The target is the protein with UniProt accession O43061.

Target sequence: YNHSPEIQRSVYTLTGLAPSSKMAFVTMLTVRAANGENEVENTQQDWYYNSTRLLVHRLVKFKPTKSKYPVVVLAMKGIDQWKLDQLQEDGAIVKVVDPLYAHEVVDDVNDIALLDSRWSMMFTKLRVFEMYEYDRICFLDSDILPIKKMDKVFDVHQLSYSKDSVLFPPTLFYKPRRSIFWRRFTEEFAAYGLTRDDLYPYVFAAVSDPGMWHETPPPFKDYFNAGLFVFKPLKAHYKRLMALARFPKLYDNANMMEQSLLNFAYNSAGAFPWESLDWTFNGLWARKNDLPYLKAVHGKHWQPEGSLGYDEDTSKLWWDAFQEMQTYHDQQRNADLY

Starting minibinder sequence: SVRKLISEASLLLYLAAFLIRRAKRLLKEGDFEEALEWLERALRWLQSALDLIREALELARQLGDEDLIQSAEQLIREAEDLLRKAEELIQDARQLAES

Modelled complex:
């Protein structure tokens, strides 16, 4: 059997975004086990909950970074009600979602053995693609800290695949139809009755993930970080993501789970290339020299200084932000008493 | 709820401990005035934490929940240890700033 001709990549339309009336920032709060934490550790702190509160505070209350758009917390079923209530009081819209377990997503039980058990619920982030009430969503991992206004992150393009475009002809080195992926994907995707017209135009933008970099600005890498991405929720794209997720052997980098899936689905050499956002929206492994430019820093900075190789000035910035939030809540509590 | 009070108090203890560690580093660098500012903030957070812990302990005793009582009592001991450390550093910083 000869495979189909190579898929021609379209040129996205540069007409700009039509005005969008409904945008939101969305983050996700999972149970501690879903983050690989031991529920019975000797610490009383749920740092993902604490960092979610800080993210909400920075987008809702803290004037230097607050957004004009709503902030939604997708909370996994099983999170204590008092945490949900507190997040609502902080000003977030809280929506409870069911987890997506690997055994519910992956077709072949033998392929499940490729997935780390700590990450069995990591597909739950895909629930964000079902929020069709929004025209644009900026998803943020809860360990992202805004340090400047973030609202311009929504200034992204609507992308179209068109066989009639000649401005950016497809590369001769692109070979998607010769892989087991494209044969398998075409057969499975057709079973869902989806066509190219169901899938285009689309929006998907993210920040390049250069790894642990030390340059300012960081070098571009054709691999994005799934901790921050902007997209338009589309039913066809959700169905496509769920169809791809069934086959971990196609996308699984055992360390990166849903990030590997999304990079496969929106690969720059594939049918739905990602748009590169300005690096300053997602400051990975941020260092002192990056901080004047960044709009957000990304990392688990609540851990002891230097323990994960995080920059000391970035960690201090995170703790200063956390202290500011605590001061805000302390002042609100005292004002309510008087 | 008692679990919320304990969580919030434990968080304030983490913040206070962080501030104390930063202040020790500032003292080594000769930034005595800034170190004192951080230590005084640490004392404020420690007092706030103790207020929350005492409320949590009272409620835990009303509920008869021995695990929550033990958790609150452990947090009190931790807060008192941090208070002693902070007060010692404040005296050190004031003496160094005057020399």
């Amino acid at each position: 059997y000869n495979h189909s001709p190579e898929i021609q990549r379209s040129v996205y339309t540069l007409t700009g975004l039509a005005p969008s009336s409904k945008m939101a920032f969305v983050t996700m709060l999972t149970v501690r086990a879903a983050n690989g934490e031991n529920e019975v550790e000797n610490t009383q702190q749920d740092w993902y909950y604490n960092s979610t509160r800080l993210l909400v505070h920075r987008l809702v209350k803290f004037k230097p970074t607050k957004s004009k758009y709503p902030v939604v917390v997708l909370a996994m079923k099983g999170i204590d009600q008092w945490k949900l209530d507190q997040l609502q009081e902080d000003g977030a819209i809280v929506k409870v979602v069911d987890p997506l377990y690997a055994h519910e997503v992956v077709d072949d039980v033998n392929d499940i053995a490729l997935l780390d058990s700590r990450w069995s619920m990591m597909f739950t982030k895909l629930r964000v693609f079902e929020m069709y009430e929004y025209d644009r969503i900026c998803f943020l991992d809860s360990d992202i800290l805004p340090i400047k206004k973030m609202d311009k992150v929504f200034d992204v393009h609507q992308l179209s695949y068109s066989k009639d475009s000649v401005l950016f002809p497809p590369t001769l080195f692109y070979k998607p139809r010769r892989s087991i992926f494209w044969r398998r994907f075409t057969e499975e995707f057709a079973a869902y009755g989806l066509t190219r017209d169901d899938l285009y135009p689309y929006v998907f933008a993210a920040v390049s993930d250069p790894g642990m970099w030390h340059e300012t600005p960081p070098p571009f890498k054709d691999y994005f970080n799934a901790g921050l991405f902007v997209f338009k929720p589309l039913k066809a794209h959700y169905k496509r993501l769920m169809a791809l997720a069934r086959f971990p052997k196609l996308y699984d980098n055992a360390n990166m789970m849903e990030q590997s899936l999304l990079n496969f689905a929106y690969n720059s050499a594939g049918a739905f290339p990602w748009e590169s956002l300005d690096w300053t929206f997602n400051g990975l492994w941020a260092r002192k020299n990056d901080l004047p430019y960044l709009k957000a820093v990304h990392g688990k900075h609540w851990q002891p200084e230097g323990s994960l190789g995080y920059d000391e000035d970035t960690s201090k910035l995170w703790w200063d932000a956390f202290q500011e939030m605590q001061t805000y809540h302390d002042q609100q509590r005292n004002a309510d008493l008087y | 709820s008692v679990r919320k009070l304990i969580s919030e108090a434990s968080l304030l203890l983490y913040l206070a401990a962080f501030l104390i560690r930063r202040a020790k580093r500032l003292l080594k660098e000769g930034d005595f005035e800034e170190a004192l500012e951080w230590l005084e903030r640490a004392l404020r957070w420690l007092q706030s934490a103790l207020d929350l812990i005492r409320e949590a302990l009272e409620l835990a005793r009303q509920l008869g929940d021995e695990d929550l009582i033990q958790s609150a009592e452990q947090l009190i001991r931790e807060a008192e240890d941090l208070l002693r450390k902070a007060e010692e550093l404040i005296q050190d910083a004031r003496q160094l700033a005057e020399s």

All structures and binding effects here are computed predictions, not measurements.

## Trial 1: L11I, F18W, E34S

Combining L11I, F18W and E34S appears detrimental to predicted binding. In the starting binder's first helix, L11 rests against target Q45, W47, N50 and F322, and F18 against target E305 and W319. E34, in the second helix, has no steady partner. The variant cannot be placed reliably, so contacts do not reveal the cause. The starting design remains the template, the best design so far.

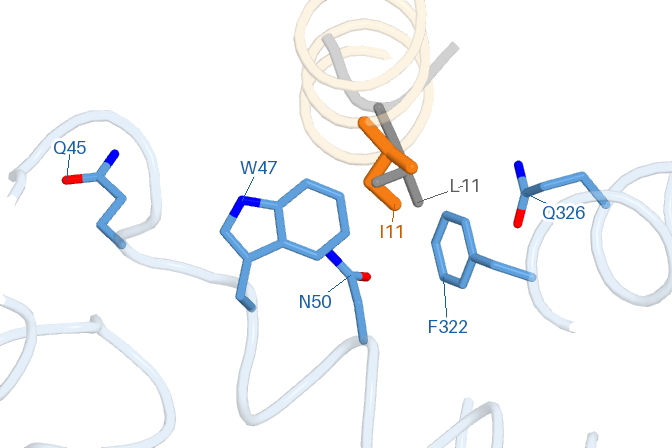
L11I is shown with the old side chain in gray, the new one in orange, and target Q45, W47, N50, F322 and Q326 in blue. In every panel, a dashed line is a polar contact in that particular model; the text goes by what most predictions agree on, which may be fewer bonds.

## Trial 2: F18D, R41N, W45N

Together, F18D, R41N and W45N are a predicted loss for binding. In the template, F18 meets target E305 and W319, while on the second helix R41 grazes target Q323 and W45 covers Q323 and Q326. No dependable bound structure emerges for the variant. Trading two aromatic side chains for small polar ones plausibly removes useful packing surface.

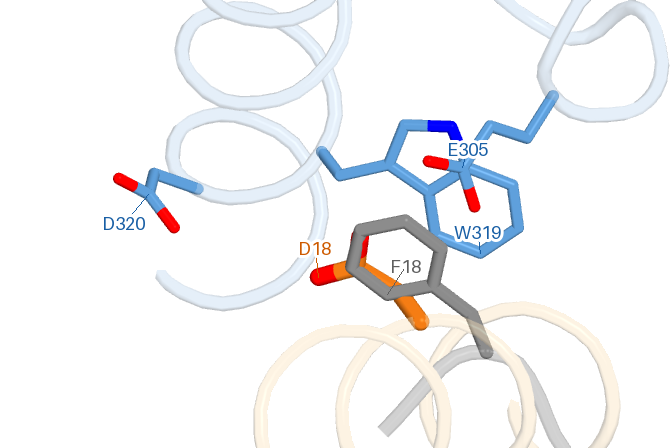
F18D is shown near target E305, W319 and D320.

## Trial 3: L11I

Predicted binding under L11I alone is probably impaired. Isoleucine is as large as leucine but branches nearer the backbone, which could alter its fit among target Q45, W47, N50 and F322. The variant's placement is too uncertain to confirm this, and the template keeps leucine.

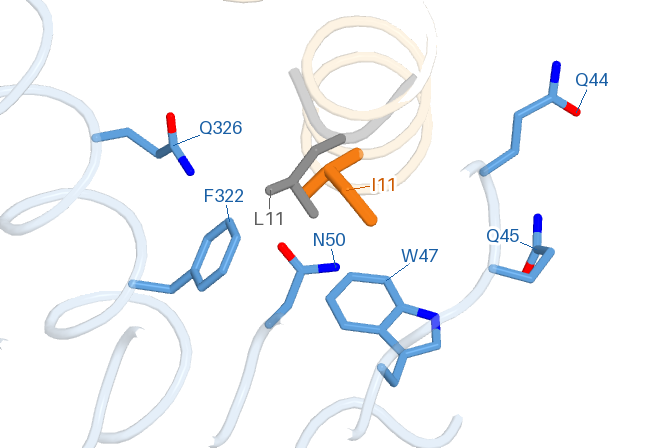
L11I is shown among target residues including Q45, W47, N50 and F322.

## Trial 4: R3S

R3S appears inconsequential for predicted binding. Near the start of the binder's first helix, R3 only brushes target W82, so there may be little to lose by shortening it. The serine's contacts are unresolved, and the replacement is not kept.

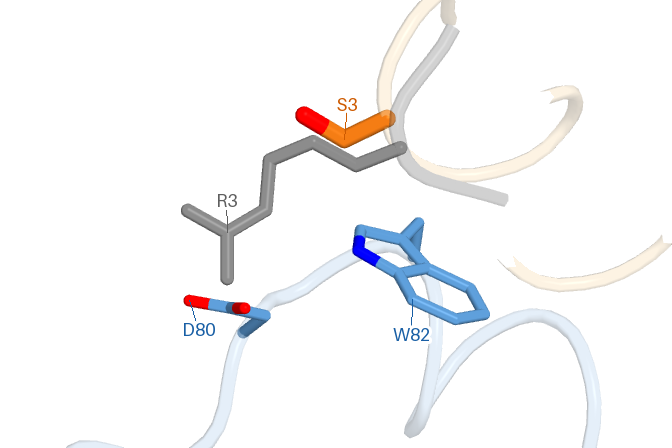
R3S is shown beside target D80 and W82.

## Trial 5: Y14F, F18W

The pair Y14F and F18W is a predicted gain for binding. Binder position 14 sheds its hydroxyl, stays against target W47 and now also reaches W319. At binder position 18, tryptophan keeps the contact with target W319 but not E305. A less polar ring and a broader one may suit these two target tryptophans, though their contributions cannot be separated. Both replacements enter the template.

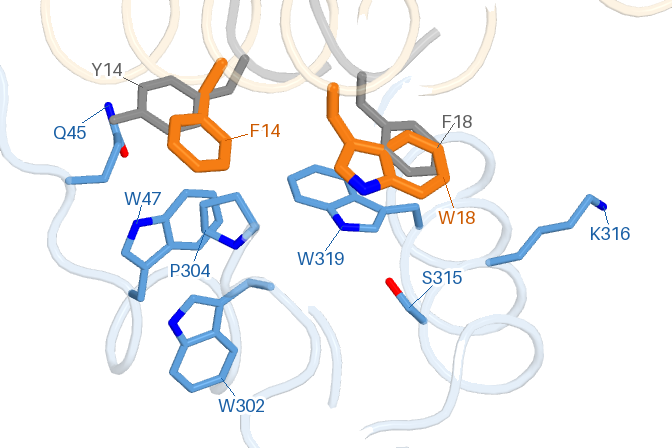
Y14F and F18W are shown with target residues including W47, K316 and W319.

## Trial 6: W18M, R22Y

Under W18M and R22Y, predicted binding is severely impaired. The template's W18 lies against target W319, whereas its R22, one helical turn along, has no consistent contact. The variant finds no convincing position on the target. Exchanging a flat, rigid ring for flexible methionine is a plausible cause, but the tyrosine may contribute. Neither is kept.

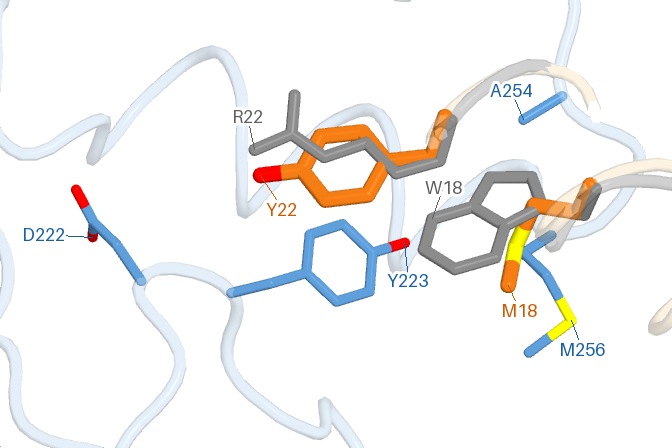
W18M and R22Y are shown near target D222, Y223, A254 and M256, with the old binder laid onto the new pose.

## Trial 7: L11I, E29R

L11I with E29R appears to make little difference to predicted binding. Binder I11 retains target W47, N50 and F322 and trades Q45 for W319. Position 29, late in the binder's first helix, has no stable partner before or after. The binder shifts: its I6 and S7 meet target T43, its S10 meets Q44, and its E8 loses a salt bridge to target R333. These changes may offset one another, and the template stands.

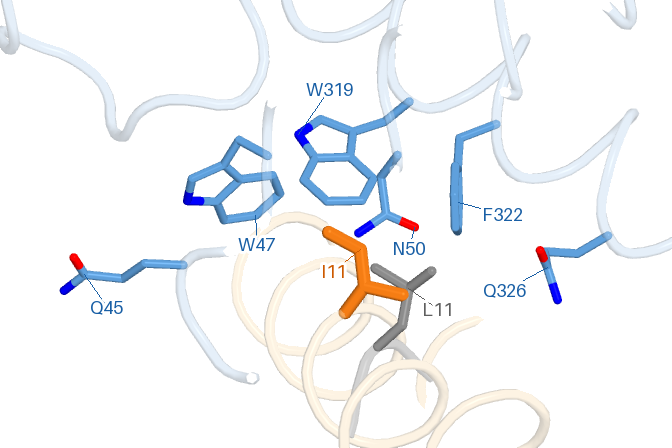
L11I is shown with target residues including Q45, W47, W319 and F322.

## Trial 8: R3Q, F14Y, W18L

R3Q, F14Y and W18L together are a large predicted loss for binding. In the template, R3 skims target W82, F14 contacts target W47 and W319, and W18 also leans on W319. The new contacts cannot be established. Restoring the hydroxyl while shrinking the tryptophan may undermine this aromatic cluster, but no single replacement can be blamed. All are discarded.

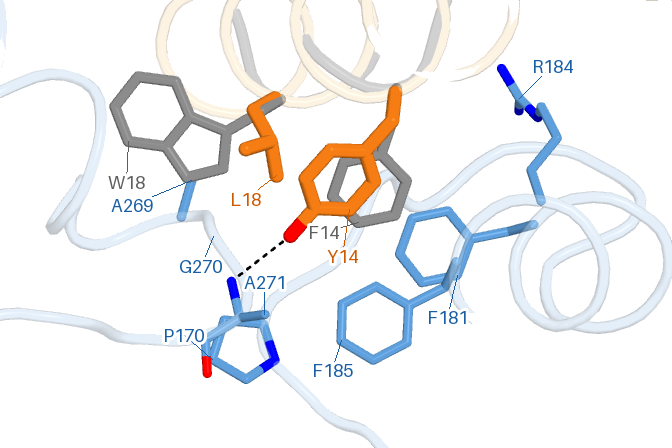
F14Y and W18L are shown near target residues including F181, R184 and F185, with the old binder laid onto the new pose.

## Trial 9: L11I

On the current template, L11I is predicted to be binding-neutral. Isoleucine holds target W47, N50 and F322 but lets go of Q45. Binder R3 gains a salt bridge to target E41, and binder I6 and S10 engage target T43, while binder E8 loses its bridge to R333. The probable penalty in trial 3 thus seems to depend on the surrounding residues. Leucine stays.

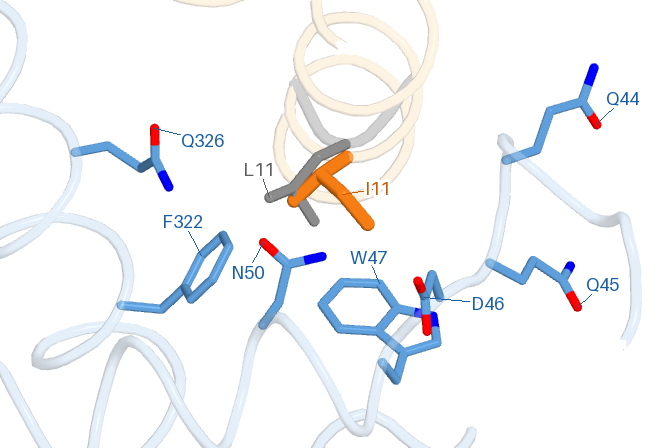
L11I is shown with target Q44, Q45, D46, W47, N50, F322 and Q326.

## Trial 10: W38E

Predicted binding under W38E is greatly improved. On the binder's second helix, W38 presses against target K316, which the new glutamate hardly reaches. Contacts grow along the first helix instead: binder I6, L11 and F14 gain target Q44, W319 and Q45, respectively. Removing the bulky ring may let that helix settle better. A negative charge may also suit the nearby lysine, although no salt bridge is seen. W38E joins the template.

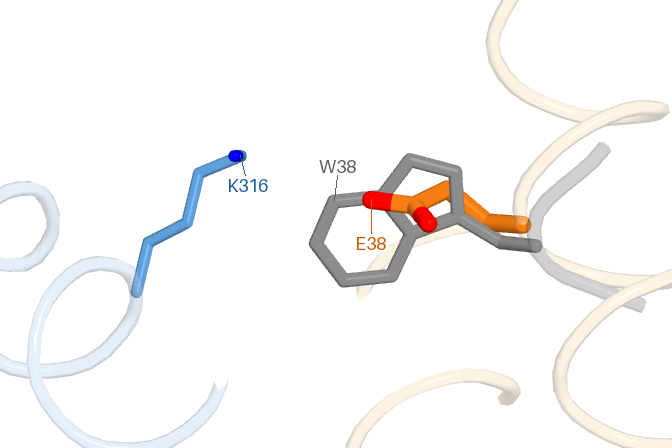
W38E is shown beside target K316.

## Trial 11: L11I, A17S, K24E

The combination of L11I, A17S and K24E appears inconsequential for modelled binding. Binder I11 keeps target W47, N50 and F322 but loses Q45 and W319. First-helix positions 17 and 24 make no lasting target contact in either form. Binder S7 moves its hydrogen bond from target Q45 to D46, and binder L19 gains target Q323, while binder I6 and F14 lose target Q44 and Q45, respectively. The exchanges seem to balance, and nothing is carried forward.

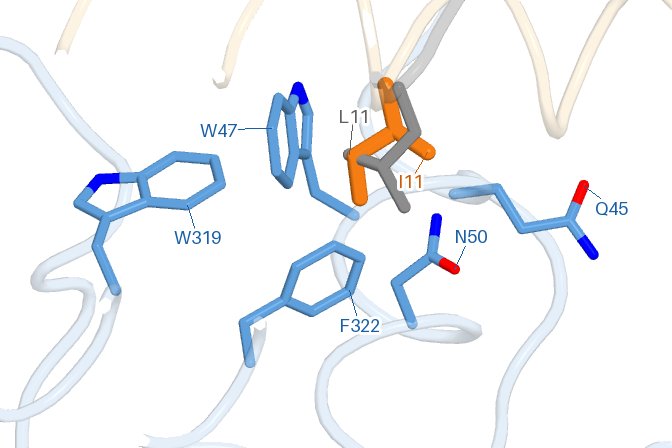
L11I is shown amid target Q45, W47, N50, W319 and F322.

## Trial 12: K24E, E29R

K24E with E29R is a slight predicted gain for binding. Binder position 24 still lacks a partner, but R29 forms a salt bridge with target E312, an attraction that glutamate cannot offer. Binder I6 loses target Q44. The bridge may explain the gain, yet it is absent with E29R in trial 7, so it seems to depend on context, and K24E may also matter. The template takes both replacements.

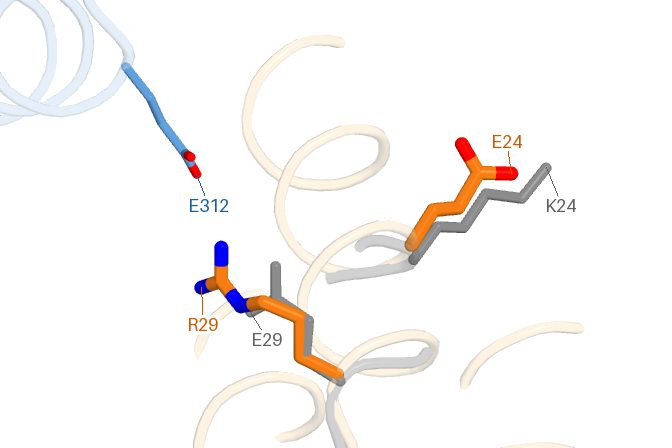
E29R and K24E are shown with target E312.

## Trial 13: E8Y, L15S, W45T

Together, E8Y, L15S and W45T appear highly detrimental to predicted binding, and the binder sits differently. On its first helix, position 8 goes from grazing target Q86 to hydrogen bonding with D330 and resting on R333. Binder position 15 gives up target W319, F322 and Q323 for a hydrogen bond to Q326. Binder T45 loses tryptophan's hold on target Q323 and Q326. The new contacts apparently cannot repay the lost packing, and the template is retained.

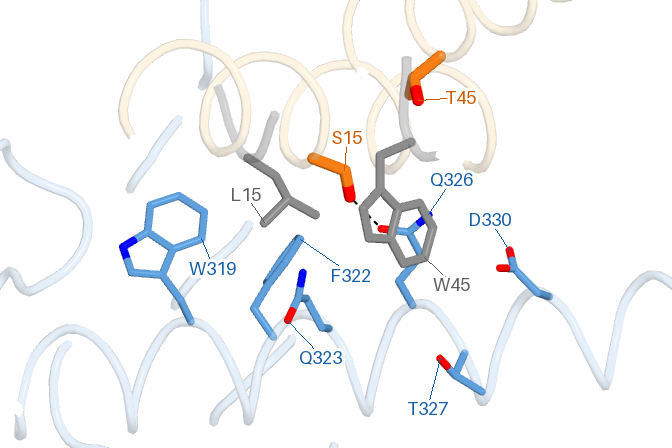
L15S and W45T are shown with target residues including W319, F322, Q323 and Q326.

## Trial 14: W45Q

W45Q is a large predicted loss for binding. Binder W45 lies across target Q323 and Q326 and hydrogen bonds to Q323, whereas glutamine only skims them. Binder S7, S10 and L11 also lose their contacts with target Q45, with S10 turning to Q44. Glutamine can donate hydrogen bonds too, so the broad, rigid ring is likely what matters. Tryptophan stays.

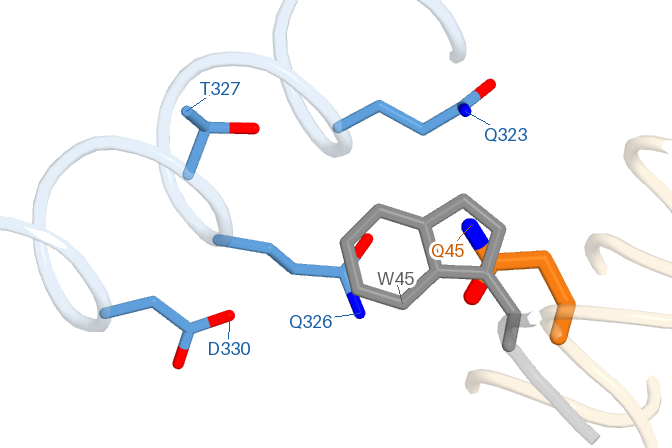
W45Q is shown with target Q323, Q326, T327 and D330.

## The resulting design

The best design is the template from trial 12, which carries Y14F, F18W, K24E, E29R and W38E. It is predicted to bind far better than the start, through a confidently modelled interface.

Final sequence: SVRKLISEASLLLFLAAWLIRRAERLLKRGDFEEALEELERALRWLQSALDLIREALELARQLGDEDLIQSAEQLIREAEDLLRKAEELIQDARQLAES

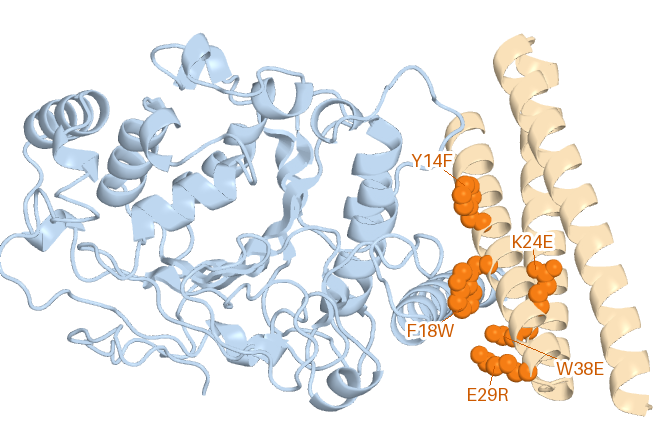
The final complex is shown with the target in pale blue, the binder in pale orange, and side chains that differ from the start as orange spheres.

The predictions favor a hydrophobic stripe on the binder's first helix: L11 against target W47 and F322, F14 against W47, and L15 and W18 against W319. Isoleucine is tolerated at 11 in the later templates but brings no gain. The preferences at 14, 15 and 18 rest on combined replacements. On the second helix, single replacements support tryptophan at 45, across target Q323 and Q326, and glutamate over tryptophan at 38, near target K316.

Polar contacts flank this core. Binder K4 hydrogen bonds to target Q86, and binder S7 and S10 to target Q45, though these positions are never varied. At the other end, binder R22, R25 and R29 offer positive charge to the acidic patch of target E305 and E312. The predictions argue against a bulky ring at 38, and against trading the large packing side chains at 15, 18 and 45 for smaller or more polar ones.